Self-Test: What a Small Protein Needs to Hold a Cysteine-Cluster Protein

How can one small protein satisfy a surface that is greasy in one place and charged in the next? The target here is a YkgJ family cysteine cluster protein from Spirochaetaceae bacterium, and the binder is a minibinder of 93 residues. The target's site offers oily and aromatic side chains (Y30, F32, L62, V64, V65, W102, L145), but among them stand acids (D27, E72, E141) and bases (R58, R67, R140, R150). A binder has to cover the first group without burying unpaired charge, and meet the second group with opposite charge or hydrogen bonds.

Every structure and every verdict on binding below comes from computation, and none from a laboratory measurement.

Target sequence: MPIQGDSFYSKGLRFCCTECSLCCRFDSGYVFLSQSELSRLADRFSLSHERFIERYCRVIDLGVVSRLTLREQKNLDCVFWKHGGCTVYEDRPLQCRSFPFWPAHMSTPEQWLDLERECPGINVGPTHTAATIDAWLETRERLPLLDPRRHQPKRGDGE

Starting binder sequence: MRRIRRQKTEEDGKVRYAVEVESEDYVMYLVIYEEDGKVRAEAEIYLKESGEVLSLSLELDFDLRKLKPIDFDEVVRVFDEMLERRLEREGRR

Predicted starting complex, target first:
């Protein structure tokens, strides 16, 4: 099907997570958190924000900004990966929940095709409409990432 | 609307990424490479409304051999925040 203008996915794209764990294992990379994602995960573990950060996160210093990212295990698996998959699957950060619909995959059809080498769910399963894909891209674009040096959650905030 | 095109090149055994980013507000030309065991990212940002060209750079605690597509999105987000902070520091309102 022809791709309209700047969007090769005007007719939608197929994707289904097969739970292969490749995105979580052996080099999970950086998973930067927003304030709301920190709160959601800390609540899941019944921890204060401070205790959750101490146990499961690290601060990355990027000079003018800092970021809070999830820790990796010694073999570079995501801190939340265990045999059988992601232990926080239902509460995954937006980065993980929105995969594969990231700007870096959606600029050209070649970028999308390159994903097939790394993820068996690409071009399999239900069709996600262009509108759904665009909603993921916009949601990610608008989600402010936490800068732990600039903003610290107050303990009594409850949020 | 954000478009990210990236191209990997290798010269003398060293990897470099050239990345072009287009958004509503700017066009960014970004180069990511390793120098002295550190990863550097250097951007020229062409602001569409004002026509200004800004040069920004970062050292990143990344392993260049292990960059994933999401890492390029995140580098762009860091440059967006650097740009915002630079404009605030210069008193632009």

The starting binder is the first baseline. It lies on the target mainly through its first helix (residues 69 to 85), with help from strand 1, strand 5 and the loop between strand 5 and the helix. Each mutant is compared with the current baseline, and replaces it only if predicted to be better. Try to answer each question before reading on.

Q: Can you tell me, please, whether binding to the target gets worse or better with the L58->R, E81->K, M82->K, E88->Q mutant?

A: Worse, most likely, and by a wide margin; the baseline stays. The model no longer settles the binder on the site with any confidence, so there are no new contacts to read. In the baseline, helix residue M82 lies against target V64, and E81 lies against V65 while pairing with target R67. A likely reason is charge: three new positive side chains arrive near oily residues and a target arginine. The mutant cannot say which change matters most. E88 has no steady contact to lose.

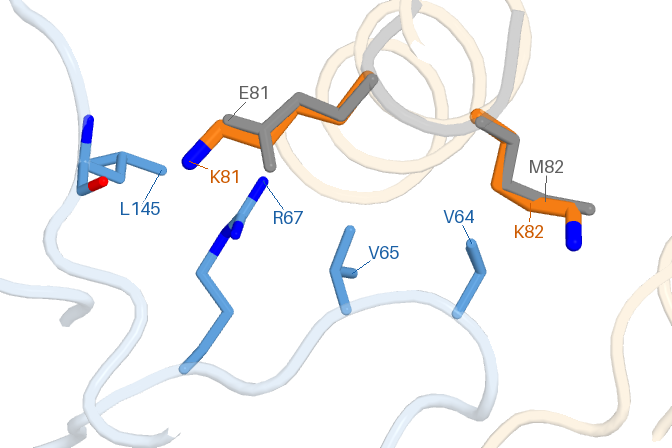
Changes E81->K and M82->K laid onto the baseline's pose, with the old side chains gray, the new ones orange, and target residues V64, V65, R67 and L145 blue. Dashes in these pictures mark polar contacts in a single prediction; the text goes by what most predictions agree on, which may be fewer bonds.

Q: Should D61->E and K68->E be avoided together?

A: Yes, predicted binding drops, and the baseline stays. Binder residue 61 is in strand 5, where D61 only grazes target Y30. As E61 it lies against target D61 and shares a backbone hydrogen bond with it, but two acids now sit close together. K68, in the loop before the helix, starts out lying on target D27 and hydrogen-bonding to its backbone. E68 instead places a negative charge near D27 and E118. Like charges meeting at both positions probably explain the loss, though the two changes are not separated.

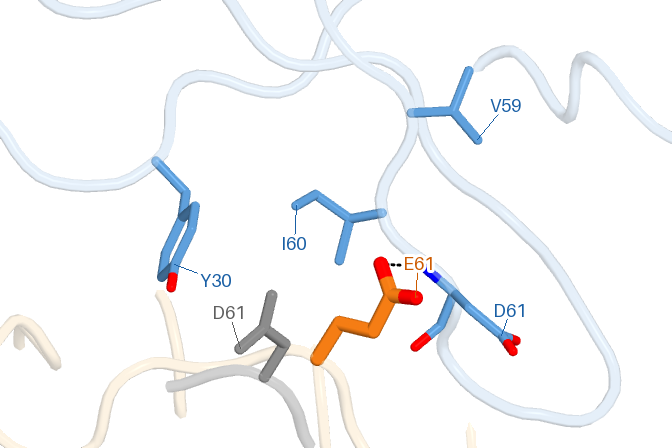
The change D61->E beside target residues Y30, V59, I60 and D61.

Q: What do D73->S and E74->Y do to the strength of the complex?

A: Nothing notable is predicted, so the baseline stays. Both residues are in the helix. D73 packs against target P103 and A104 and hydrogen-bonds to the backbone of A104; S73 only grazes P103. E74 lies on target F32 and pairs with R140. Y74 gives up that charge pair but keeps F32, adds contact with Q95 and L145, and hydrogen-bonds to Q95. The binder's R6, R77 and E81 each lose a polar contact as well. The gains around the tyrosine plausibly offset these losses.

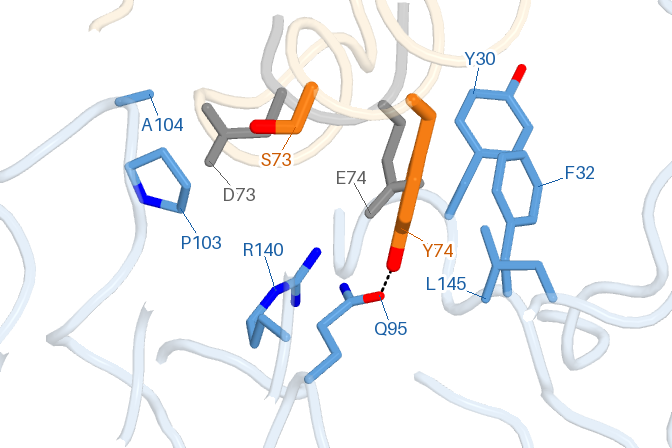
The changes E74->Y and D73->S beside target residues Y30, F32, Q95, P103, A104, R140 and L145.

Q: Can you tell me, please, whether binding to the target gets worse or better with the R2->N, D73->Y mutant?

A: Most likely neither; the baseline stays. R2, in the loop at the start of the chain, forms a salt bridge with target E141. N2 carries no charge, loses that bridge and merely brushes S107. In the helix, Y73 still packs on P103 but gives up A104 and the hydrogen bond to its backbone. Elsewhere, binder K66 newly lies on Y30 but also comes near target R58, another positive charge. The contacts show more loss than gain, so they do not fully explain the even result.

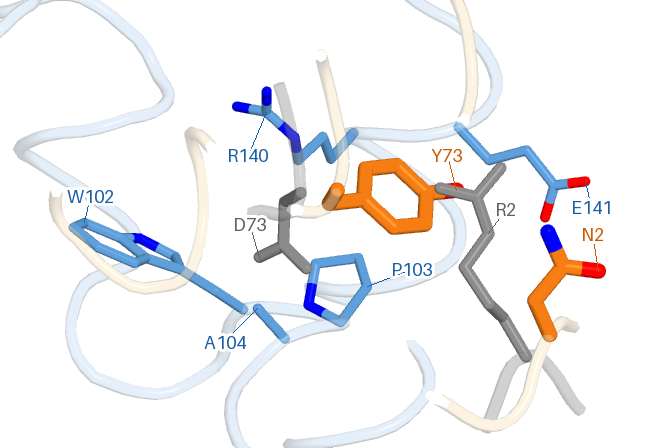
The changes D73->Y and R2->N beside target residues W102, P103, A104, R140 and E141.

Q: Should E74->K and E88->D be avoided together?

A: Yes, predicted binding drops, and steeply; the baseline stays. The model finds no dependable placement for this mutant. In the baseline, helix residue E74 rests on F32 and forms a salt bridge with target R140. Lysine reverses the charge, so a likely reason is that attraction to R140 becomes repulsion. E88 has no steady target contact, which makes its shift to another acid a less obvious cause, but the pair is not tested apart.

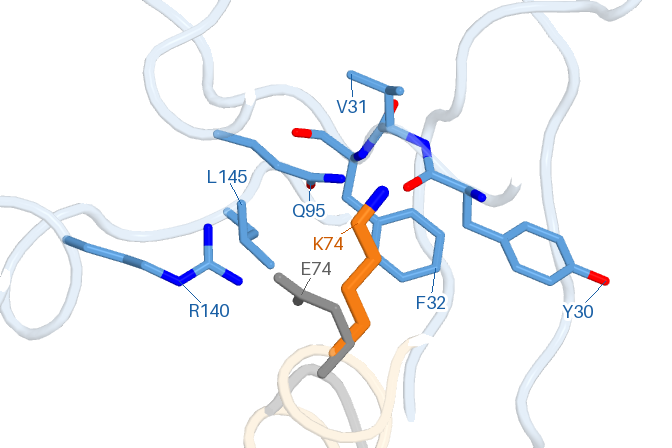
The change E74->K laid onto the baseline's pose, beside target residues Y30, V31, F32, Q95, R140 and L145.

Q: What do F62->Y, K68->E, I70->M and E81->D do to the strength of the complex?

A: Together they are predicted to weaken it greatly, and the baseline stays. Again the binder has no trustworthy position on the target. Before the changes, loop residue F62 packs on Y30, K68 contacts D27, and helix residue I70 lies against Q95, W102 and R140, while E81 contacts V65 and pairs with R67. The clearest suspect is K68->E, which swaps a positive charge for a negative one beside the acid D27. The other three changes keep the general character of their side chains, yet none can be cleared.

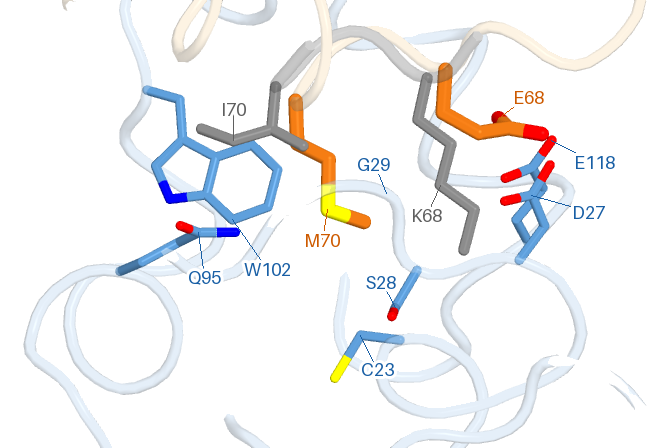
The changes I70->M and K68->E beside target residues C23, D27, S28, G29, Q95, W102 and E118.

Q: Can you tell me, please, whether binding to the target gets worse or better with the I70->A, E74->V mutant?

A: Most likely neither, so the baseline stays. Both positions are in the helix. A70 is smaller and keeps only W102 of the three residues that I70 touches, letting go of Q95 and R140. V74 still lies on F32 but cannot pair with R140. That arginine is not left alone, though: the neighboring binder residue D73 now forms a salt bridge with it, while losing its packing on A104. This replacement pairing may be what keeps the balance even.

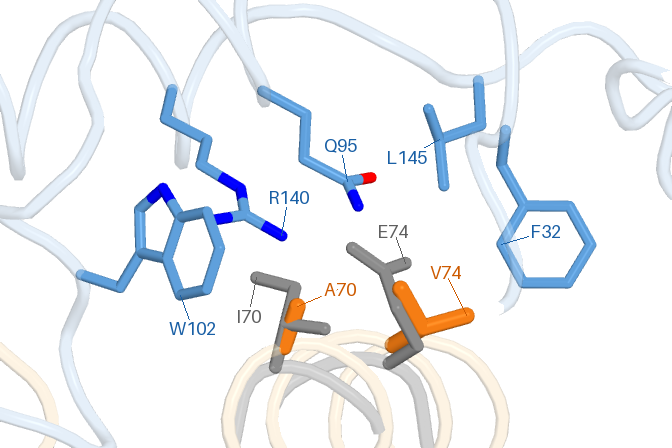
The changes I70->A and E74->V beside target residues F32, Q95, W102, R140 and L145.

Q: Should K68->M and R77->W be avoided together?

A: Not necessarily; the pair is predicted to be neutral, and the baseline stays. M68 loses the loop lysine's contact with D27 and only brushes G29. In the helix, R77 hydrogen-bonds to the backbone of R140 and L143 and packs on L145. W77 drops all of that and packs on V65 instead. Binder R2 and E81 also lose their salt bridges, while E81 gains contact with V64. Tryptophan's oily surface suits V65, which may repay part of the polar loss.

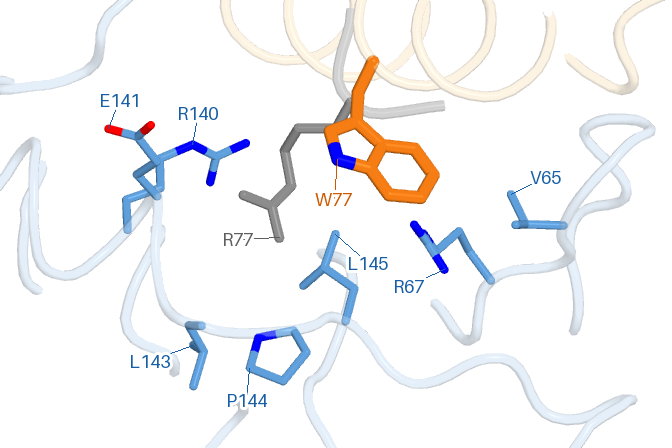
The change R77->W beside target residues V65, R67, R140, E141, L143, P144 and L145.

Q: What do V78->K and E88->W do to the strength of the complex?

A: They are predicted to weaken it sharply, and the baseline stays. The model cannot place this mutant with confidence. V78 is on the helix face that meets target L62 and V65, an oily contact. Lysine puts a charge there, and with R67 also nearby it has little to pair with, which is a plausible reason for the loss. E88 has no steady contact in the baseline, but the effect of a large tryptophan there cannot be ruled out.

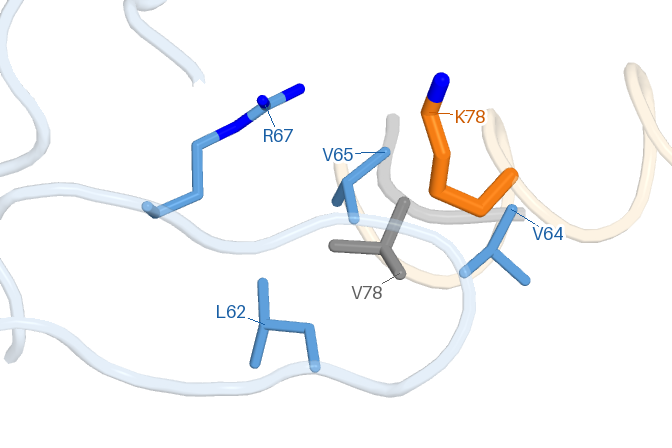
The change V78->K beside target residues L62, V64, V65 and R67.

Q: Can you tell me, please, whether binding to the target gets worse or better with the R5->V, K66->R mutant?

A: Better, most likely, and this mutant becomes the new baseline. K66, in the loop after strand 5, packs on D27 without a salt bridge. R66 forms salt bridges with both D27 and E72 and also packs on L76. In strand 1, residue 5 only grazes the target before and after, touching Q111 and now T108 as well. The contacts therefore point to R66, whose positive charge is well matched to two acids, although the changes come as a pair.

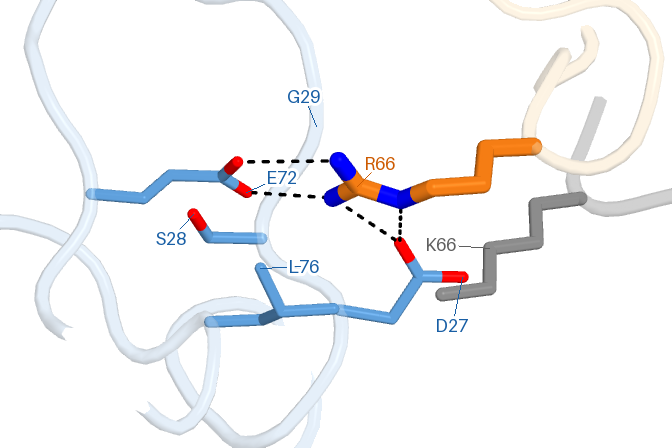
The change K66->R beside target residues D27, S28, G29, E72 and L76.

Q: Should L58->E and E81->Q be avoided together?

A: No, the pair is predicted to boost binding, and it joins the baseline. In strand 5, L58 only grazes L62, G63 and V64. E58 packs on L62 and G63 and hydrogen-bonds to the backbone of V64. In the helix, E81 merely brushes V65 in this baseline, whereas the uncharged Q81 packs on V64, and binder R85 now packs there too. A likely reason is that E58 can make a polar contact that leucine cannot. How much Q81 adds is unknown.

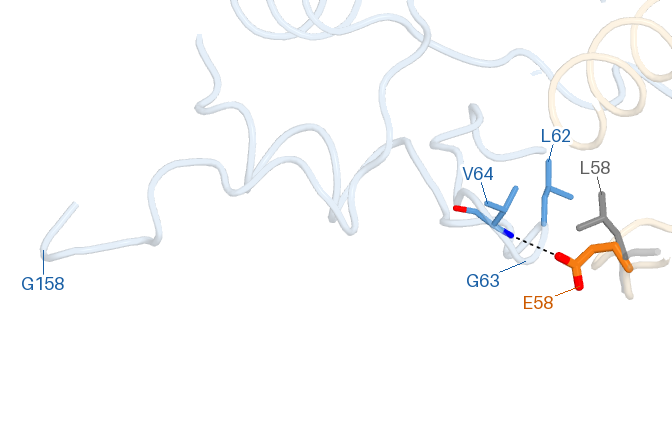
The change L58->E beside target residues L62, G63, V64 and G158.

Q: What do F62->V and I70->A do to the strength of the complex?

A: They are predicted to weaken it, so the baseline stays. In this baseline the loop residue F62 reaches Y30, F32 and L62; V62 keeps only Y30. In the helix, A70 stays on Q95 and W102 but loses R140. Binder D71 gains contact with Y30, while K68 and R77 each lose a hydrogen bond to the target's backbone. Two smaller side chains cover less of the oily surface, which probably accounts for the drop.

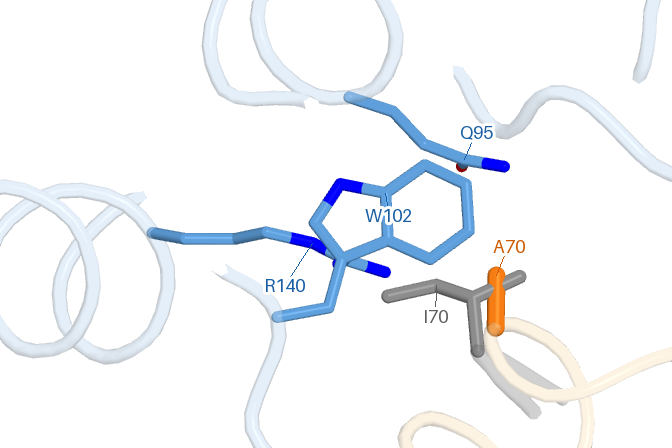
The change I70->A beside target residues Q95, W102 and R140.

Q: Can you tell me, please, whether binding to the target gets worse or better with the E24->P, R66->A mutant?

A: Worse, most likely, and the baseline stays. A66 cannot form the salt bridges that R66 makes with D27 and E72, and it loses L76, finding only S28 instead. Nearby, K68 loses its hydrogen bonds to the backbone of D27 and S28, while R85 gains one to V64. Loop residue 24 has no steady target contact either as E or as P. The likeliest reason is the missing positive charge at 66, in keeping with the gain seen when arginine arrives there.

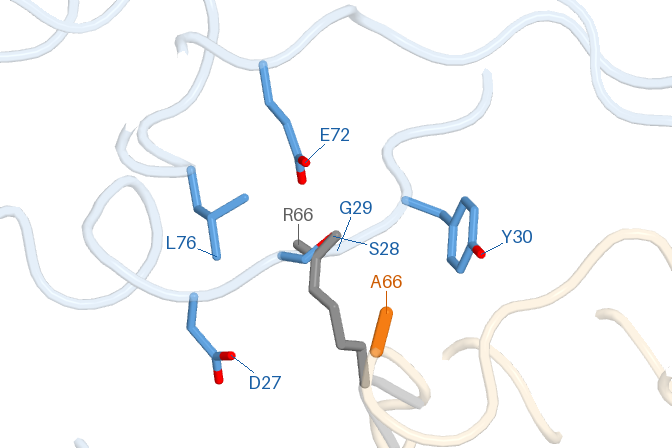
The change R66->A beside target residues D27, S28, G29, Y30, E72 and L76.

Q: Should L60->F and E74->R be avoided together?

A: Yes, predicted binding drops by a large amount, and the baseline stays. The binder loses any confident position. In this baseline E74 packs on F32, L62 and R67 and forms a salt bridge with R67. R74 would bring a positive charge to a positive one, a likely reason for the failure. L60, in strand 5, packs on L62; phenylalanine is also oily but bulkier, and its share of the loss is unknown.

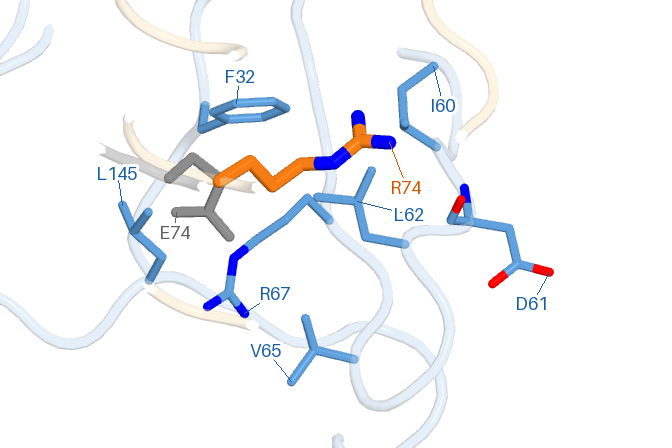
The change E74->R laid onto the baseline's pose, beside target residues F32, I60, D61, L62, V65, R67 and L145.

Q: What do M1->W and D63->M do to the strength of the complex?

A: They are predicted to weaken it severely; the baseline stays, and the model offers no reliable placement. Binder M1, in the starting loop, packs on the target's own M1, L137 and E138. D63, in the loop after strand 5, hydrogen-bonds to Y30 through its backbone, a contact that a new side chain need not remove. The earlier contacts do not explain so large a loss, nor show which change causes it.

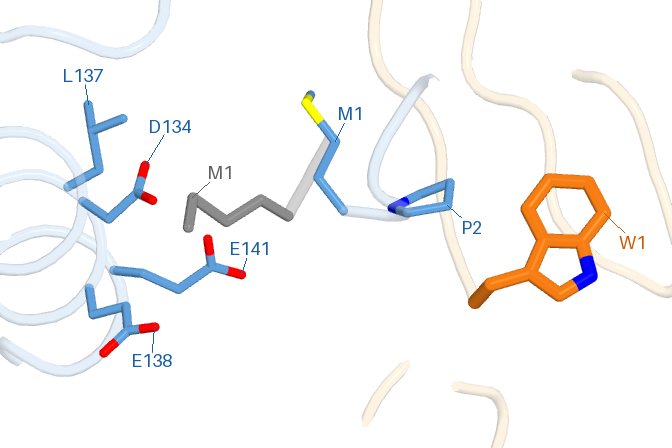
The change M1->W laid onto the baseline's pose, beside target residues M1, P2, D134, L137, E138 and E141.

Q: Can you tell me, please, whether binding to the target gets worse or better with the F62->V, I70->A, D71->N, E74->V mutant?

A: Better, most likely, and all four changes enter the baseline. V62 keeps Y30, and A70 keeps Q95 and W102 while its backbone hydrogen-bonds to R140. N71 hydrogen-bonds to the backbone of Y30 and packs on Y30 and F32, which D71 only grazes. V74 swaps the salt bridge with R67 for packing on F32 and L145. Since F62->V and I70->A alone are predicted to be worse on this same baseline, the gain depends on adding N71 and V74. Their contacts suggest a better polar and oily fit, but they are not separated.

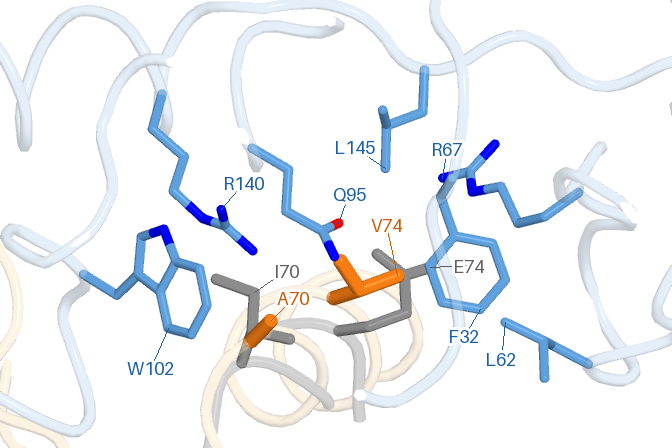
The changes E74->V and I70->A beside target residues F32, L62, R67, Q95, W102, R140 and L145.

Q: Should L67->F and A70->D be avoided together?

A: Yes, predicted binding drops, and the baseline stays. F67, in the loop, packs on Y30 just as L67 does. D70 keeps Q95 and W102 and gains a salt bridge with R140, but its backbone hydrogen bond there is gone. Elsewhere, R2 loses its salt bridge with E141, K68 loses the one with D27, and N71 loses F32; R6 regains a hydrogen bond to the backbone of A104. One new charge pair probably does not pay for two lost ones.

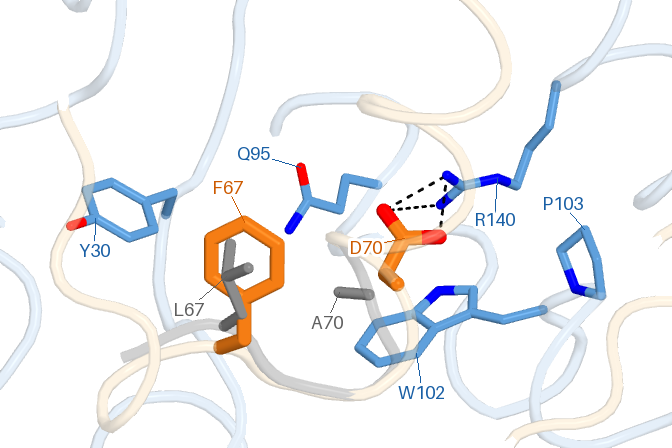
The changes A70->D and L67->F beside target residues Y30, Q95, W102, P103 and R140.

Q: What do V27->E, E58->N, D61->G and V62->I do to the strength of the complex?

A: Nothing notable is predicted, and the baseline stays. N58 still makes a polar contact, now with the backbone of L62 rather than V64, but loses G63. G61 keeps its backbone hydrogen bond with target D61 and loses the packing. I62 stays on Y30, as an oily side chain can. Residue 27, in strand 3, has no steady contact either way. V78 gains V65, while R66 loses D27 and L67 loses Y30. Small gains and losses seem to cancel.

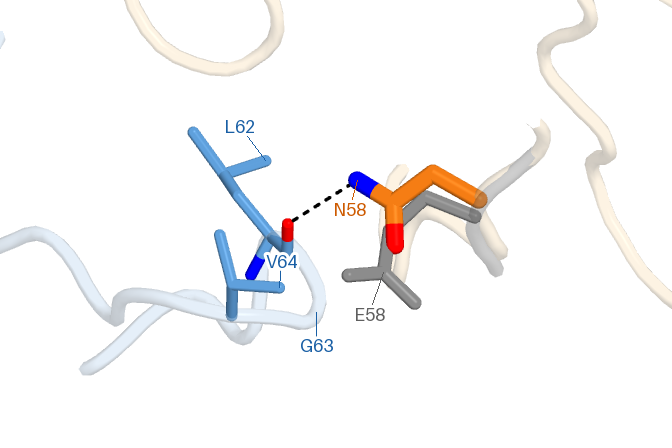
The change E58->N beside target residues L62, G63 and V64.

The best design overall is therefore the mutant that brings in V62, A70, N71 and V74, on top of V5, E58, R66 and Q81 from the earlier gains. It is predicted to bind far better than the starting binder.

Final binder sequence: MRRIVRQKTEEDGKVRYAVEVESEDYVMYLVIYEEDGKVRAEAEIYLKESGEVLSLSEELDVDLRRLKPANFDVVVRVFDQMLERRLEREGRR

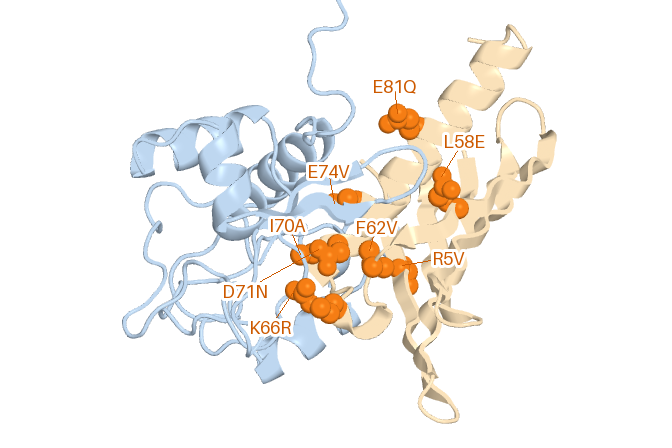
The whole final complex, with the target pale blue, the binder pale orange, and the side chains that differ from the start shown as orange spheres.

What does this target want from a binder? The predictions favor positive charge facing the acids D27 and E72. R66 is the clearest case: arginine arrives with a gain, and alanine there comes with a loss. K68 also suits D27; both mutants with glutamate at 68 do poorly, though each carries other changes, while methionine is tolerated in its pair. R2 pairs with E141, yet losing it is not always costly.

Along the helix, the predictions favor oily side chains at 78 and 82, against L62 and V64. Lysine at either place appears only in mutants that fail badly, always with other changes. Position 74 accepts valine or tyrosine beside F32, but lysine and arginine there coincide with collapse, as expected near R140 and R67. Position 70 works as a small alanine in the final design, though its value depends on its neighbors. N71 is promising for its contacts with Y30 and F32, and D73 for its salt bridge with R140, although 73 also tolerates serine and tyrosine in their pairs.

In strand 5 and the loop after it, position 58 favors a side chain that can hydrogen-bond to the backbone near L62 and V64: glutamate comes with a gain and asparagine holds even, while arginine appears only in a failed group. Position 62 needs something oily against Y30, and valine or isoleucine serves.

Above all, avoid setting like charges face to face or placing a charge on the oily patch without a partner. One caution remains: every mutant that alters E88 fares very badly, though E88 has no steady contact with the target. Other changes may be to blame, but leaving it alone is the safer choice.